Nanobody designs against uncultured bacterium extrachromosomal DNA RGI00343

Target sequence: MQAMLQGKFMEQKSRTSKKTGEVIPLACIYSGGEVVEVVNADLSELEFGTEVSIPVLISSGNYGLYVRAVVDEE

Starting nanobody, numbered sequentially along the chain: EVQLVESGGGLVQAGGSLGLSCSASGLLFRHYNTGWYRQAPGKQREFVARILSVGATSYADTVKGRFTISRDNAKNTVYLQMNSLKPEDTAVYYCSSRLKGEPPYWGQGTLVTVSS

All structures and binding outcomes here are computed predictions, and none has been checked by experiment.

1. The first design combines R30Y, V54S and T57I. In the starting nanobody, R30 in CDR1 forms a salt bridge with target E74, while in CDR2, V54 rests against target A69 and T57 makes a backbone hydrogen bond with target S53. The combination is predicted to be very harmful, leaving no reliable bound structure. Losing a positive charge and a nonpolar contact could both matter, but the effects cannot be separated.

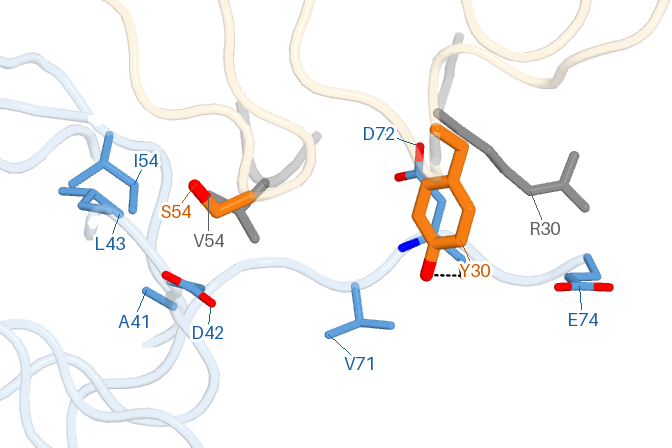
V54S and R30Y are shown near target A41, L43, D72 and E74, with old side chains gray, new ones orange and target residues blue. In every panel, a dashed line is a polar contact in that particular model; the text goes by what most predictions agree on, which may be fewer bonds.

2. T57L is made alone on the starting design, at the CDR2 position whose backbone pairs with target S53. It is predicted to destabilize the complex. The hydrogen bond survives, as it needs no particular side chain, and leucine adds no contact. The contacts do not explain the decline.

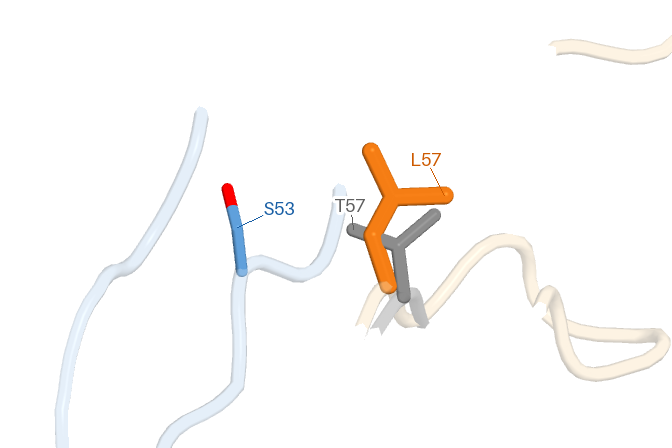
T57L is shown beside target S53.

3. S58G removes a small CDR2 side chain that only grazes target L46, T50 and E51. The replacement is predicted to be very harmful, and the nanobody can no longer be placed with confidence. So little contact is at stake that flexibility is a likelier cause: glycine may loosen the backbone next to the pairing with target S53.

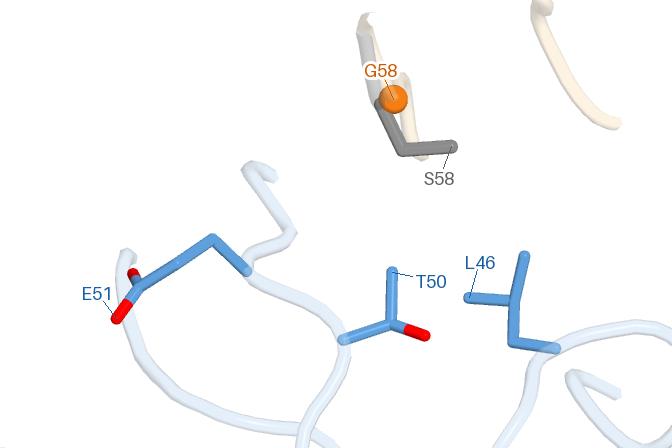
S58G, overlaid on the earlier design's pose, is shown with target L46, T50 and E51.

4. N33V and T57R are tried together. N33 in CDR1 lies against target E45 and hydrogen-bonds to it, and T57 holds the backbone link to target S53. The pair is predicted to destabilize the complex severely, with no dependable binding geometry. Valine's side chain cannot donate a hydrogen bond to glutamate, which is a plausible cost, though the arginine may also contribute.

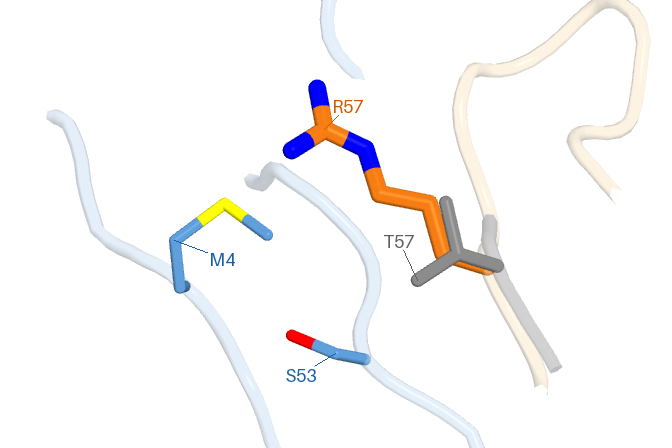
T57R is shown with target M4 and S53.

5. This design pairs H31R in CDR1 with L52F in CDR2. H31 has no consistent contact with the target, and L52 sits against target L43 and L46. Together the replacements are predicted to be helpful, and the design becomes the running best. F52 keeps both leucine contacts and also reaches target E45, while R31 makes no lasting contact. Elsewhere, binder K100 gains packing against target D42, but R30 loses its salt bridge to target E74, and N33 and R50 lose packing against target E45 and L46, respectively. The broader ring may cover the leucine patch better, although an arginine near this acidic surface could help too.

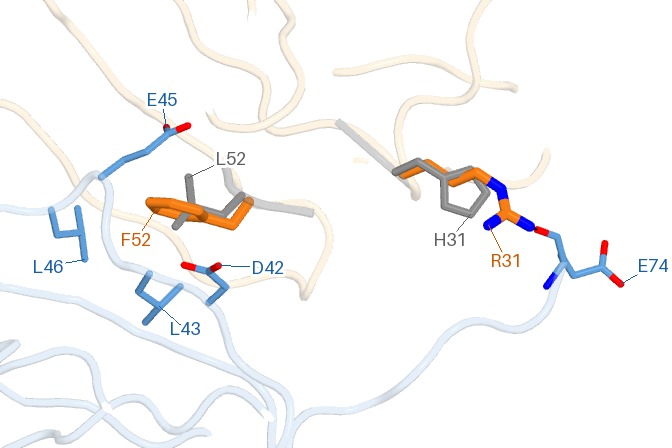
L52F and H31R are shown with target D42, L43, E45, L46 and E74.

6. On the new running best, N33Q lengthens by one carbon the CDR1 side chain that hydrogen-bonds to target E45. This is predicted to be harmful. Glutamine keeps the bond, but binder F52 loses its contact with target E45, and K100 its packing against target D42. The longer amide probably satisfies the glutamate only by shifting the surrounding fit.

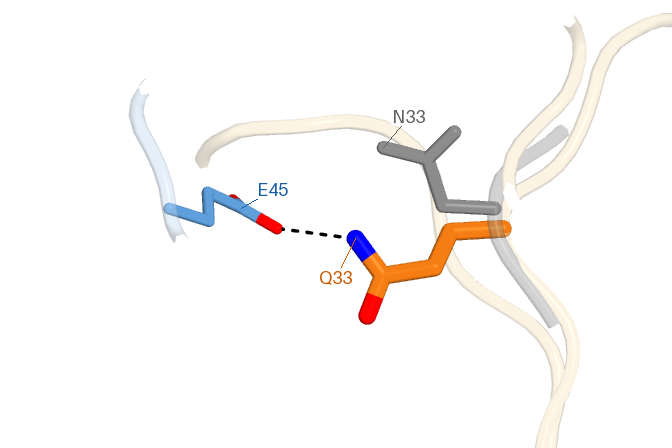
N33Q is shown next to target E45.

7. N33G takes away that same side chain, the hydrogen-bond partner of target E45. The complex is predicted to be strongly destabilized. Glycine makes no steady contact, and binder F52 again loses touch with target E45. Taken with the glutamine result, this suggests that both the amide and its short reach matter.

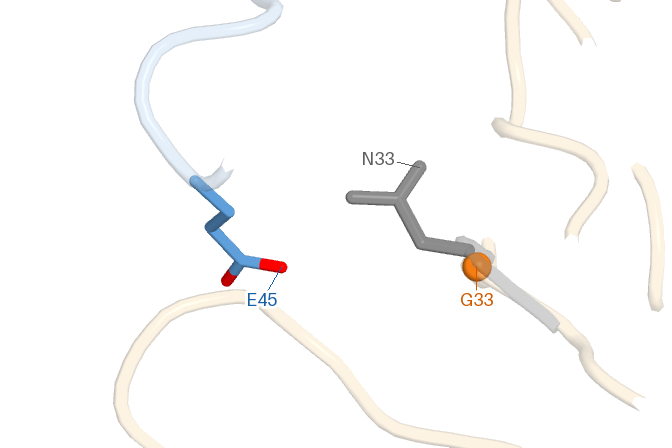
N33G is shown with target E45.

8. R50G removes a CDR2 arginine that just brushes target E45 and L46 in the running best. The replacement is predicted to be harmful. Position 50 now has no regular contact, and binder R30 stops packing against target D72. Even a loosely engaged arginine may help by supplying positive charge near the glutamate, and glycine may also make the strand less firm.

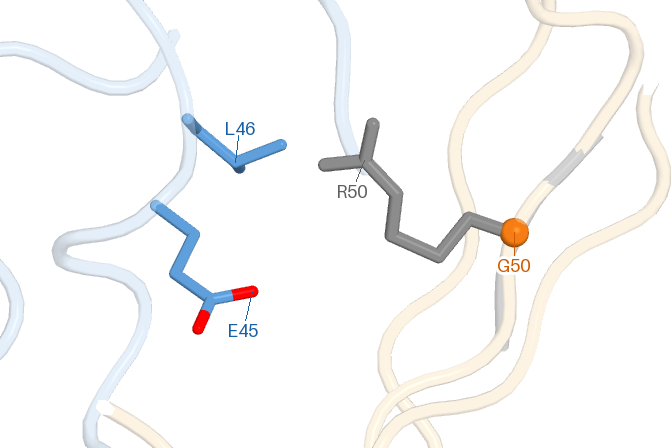
R50G is shown with target E45 and L46.

9. N33L, S58Y and K100R are introduced at once. N33 hydrogen-bonds to target E45, and S58 lightly touches target L46, T50 and E51. K100 in CDR3 packs and forms a salt bridge with target D42, and hydrogen-bonds to target S44. The set is predicted to be very harmful, and no credible docked arrangement emerges. Leucine removes the donor at position 33, which fits the earlier results there, but the bulky tyrosine or the differently shaped arginine could share the blame.

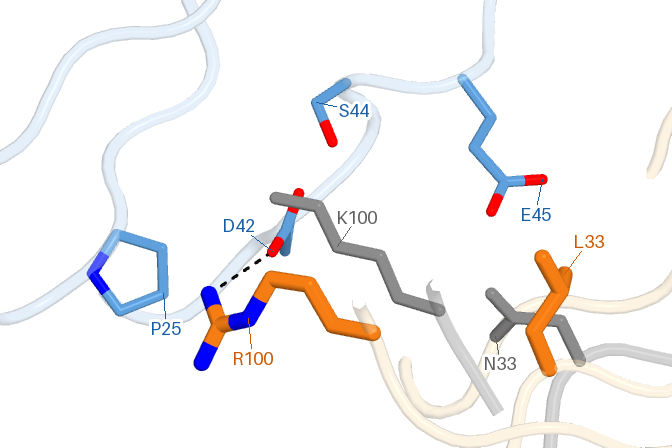
K100R and N33L are shown with target P25, D42, S44 and E45.

10. This design carries F52L, T57I and R98K. F52 covers target L43, E45 and L46, T57 pairs with the backbone of target S53, and R98 in CDR3 forms a salt bridge with target E45. The three together are predicted to destabilize the complex. I57 and K98 preserve the hydrogen bond and the salt bridge, but L52 touches only the two leucines. Binder R50 regains packing against target L46, while K100 loses its packing against target D42. The result is consistent with a preference for phenylalanine at 52, without isolating it.

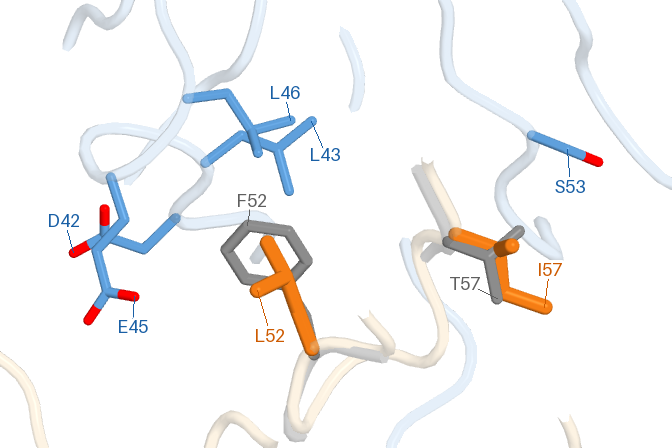
F52L and T57I are shown with target D42, L43, E45, L46 and S53.

11. F52R and R98H alter the ring lying over target L43, E45 and L46 and the arginine paired with target E45. This combination is predicted to be very harmful, and its position on the target is left uncertain. Arginine brings a charge onto a largely nonpolar patch, while histidine is shorter than the arginine it replaces and mostly neutral. Either could account for the loss.

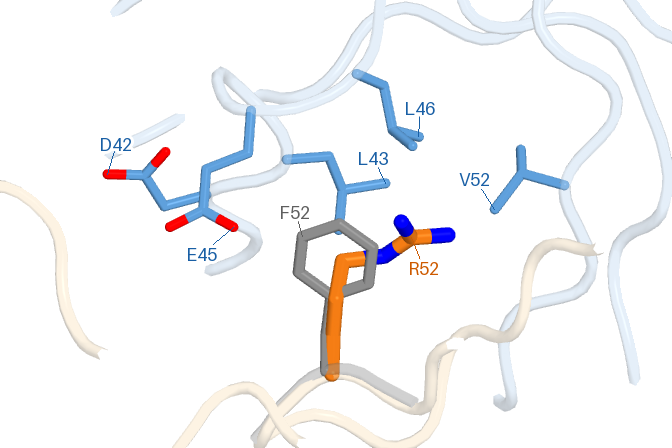
F52R, overlaid on the earlier design's pose, is shown with target D42, L43, E45, L46 and V52.

12. V54I and T57Y in CDR2 are combined with L99K in CDR3. In the running best, V54 contacts target A41 and A69, T57 makes its backbone bond to target S53, and L99 has no stable contact. The design is predicted to stabilize the complex and takes over as the running best. I54 touches the same alanines, K99 stays clear of the target, and Y57 keeps the backbone bond while laying its ring against target M4 and S53. Binder N33 recovers packing against target E45. In exchange, A56 leaves target L43, R98 loses its salt bridge to target E45, and K100 no longer packs against target D42. The flat ring may cover the target strand in a way leucine did not, though a fuller fit at 54 or the added charge could also be responsible.

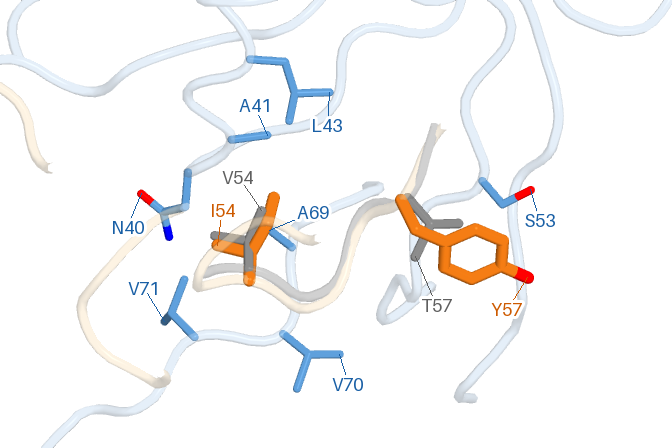
V54I and T57Y are shown with target N40, A41, L43, S53 and A69.

13. G55H adds a side chain at a CDR2 position that only skims target S53 and P55. It is predicted to be harmless, with no clear gain, so the running best keeps glycine. Histidine rests against target P55 and D72 and hydrogen-bonds to the aspartate. Binder I54 also reaches target L43, and framework R71 forms a salt bridge with target D72. The cost of shedding water or giving up glycine's backbone freedom may offset these extra contacts.

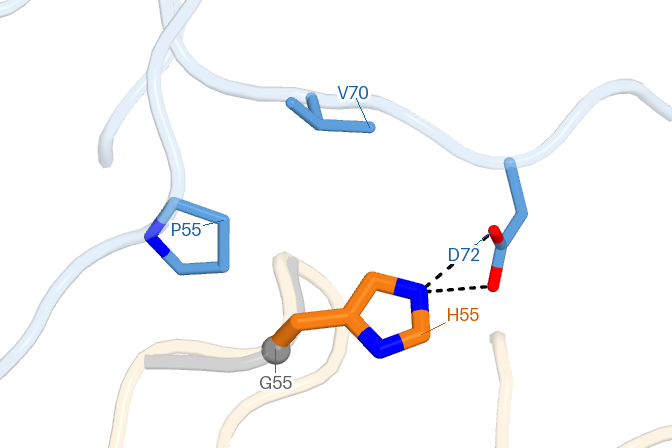
G55H is shown with target P55, V70 and D72.

14. S58N replaces the CDR2 serine that, in the running best, lies against target V52. The replacement is predicted to be helpful and is carried forward. Asparagine packs against target L46 and T50 instead. Its slightly greater reach probably fills the space between the target's loop and strand while keeping the position compact and polar.

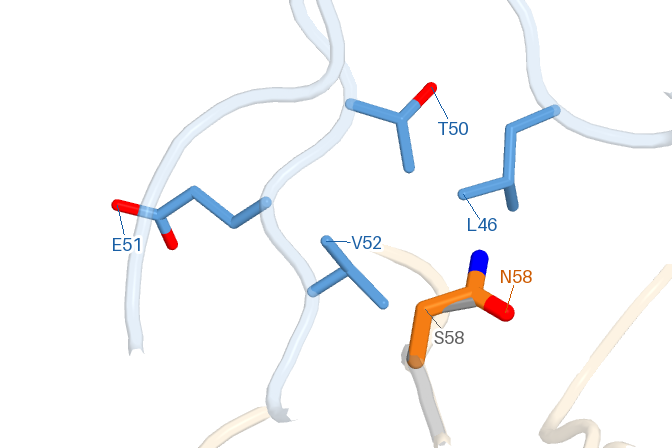
S58N is shown with target L46, T50, E51 and V52.

15. R50L, F52S and R98Y change three residues around target E45. In the running best, R50 forms a salt bridge with it, R98 packs against it, and F52 spans it along with target L43 and L46. The complex is predicted to be severely destabilized, and no trustworthy bound model results. Two positive charges and the ring over the leucines disappear together, which probably strips this patch of both electrostatic and nonpolar support.

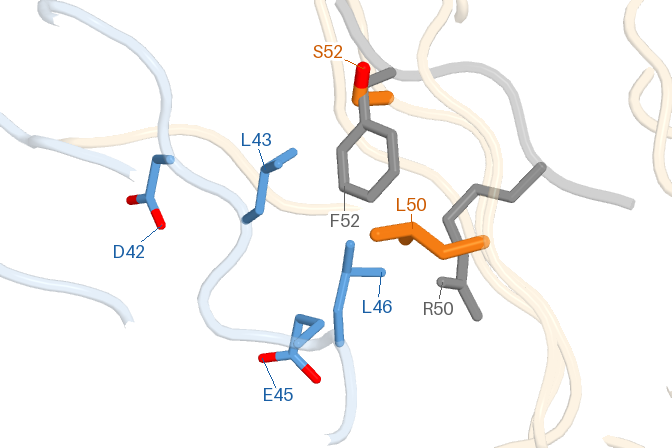
F52S and R50L are shown with target D42, L43, E45 and L46.

16. Y57W and N58M enlarge two neighboring CDR2 residues. Y57 lies against target S53 and bonds to its backbone, and N58 contacts target L46 and T50. The pair is predicted to be very harmful, with no well-defined placement on the target. The larger side chains may crowd the backbone pairing, though neither is tested alone.

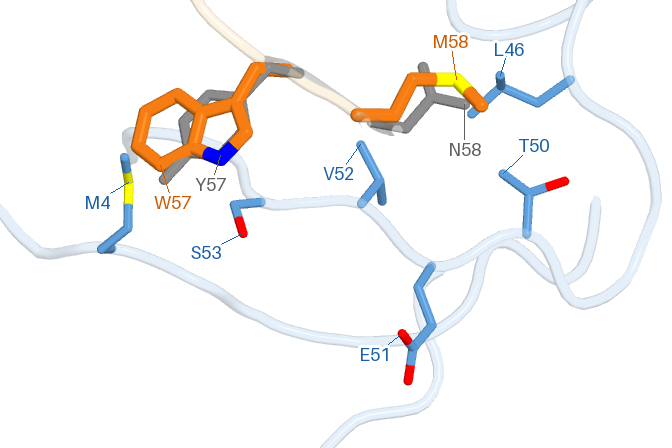
Y57W and N58M are shown with target M4, L46, T50, V52 and S53.

The best design overall is design 14, which carries H31R, L52F, V54I, T57Y, S58N and L99K. Its interface is modelled with confidence and is predicted to be far better than that of the start.

Final sequence: EVQLVESGGGLVQAGGSLGLSCSASGLLFRRYNTGWYRQAPGKQREFVARIFSIGAYNYADTVKGRFTISRDNAKNTVYLQMNSLKPEDTAVYYCSSRKKGEPPYWGQGTLVTVSS

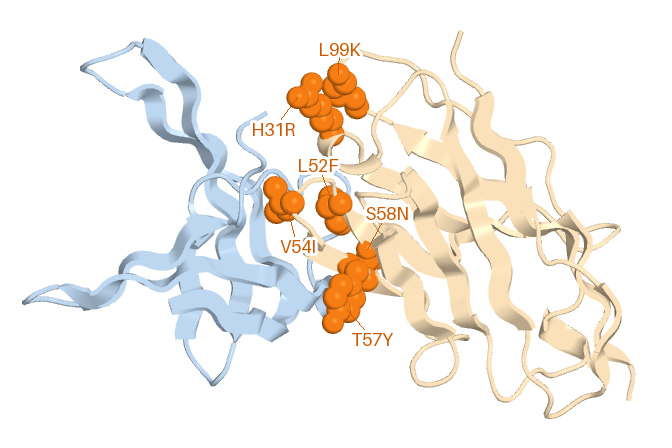
The whole final complex is shown with the target pale blue, the binder pale orange and the side chains that differ from the start as orange spheres.

The predictions favor a binder whose CDR2 covers the target's nonpolar surface and pairs with its strand at S53. That means phenylalanine at 52 over target L43 and L46, isoleucine at 54 against target A41 and A69, and the small A56 against target I54. Tyrosine suits position 57, and asparagine at 58 fits against target L46 and T50. Of the adopted replacements, only S58N is shown to help on its own.

Around this core, the models favor positive charges and hydrogen-bond donors facing the target's acidic residues. Target E45 takes the short amide of binder N33, a salt bridge from R50 and packing from R98. Binder K100 pairs with target D42, R30 with target D72 and framework K64 with target E51, while R31 hydrogen-bonds to the backbone of target E74.

The predictions argue most directly against glycine at 33, 50 or 58, glutamine at 33 and leucine at 57. Combined replacements also caution against nonpolar residues at 33, serine or arginine at 52, bulky residues at 58, and removing the positive charges near target E45. Extra contacts alone, as with histidine at 55, need not improve predicted binding.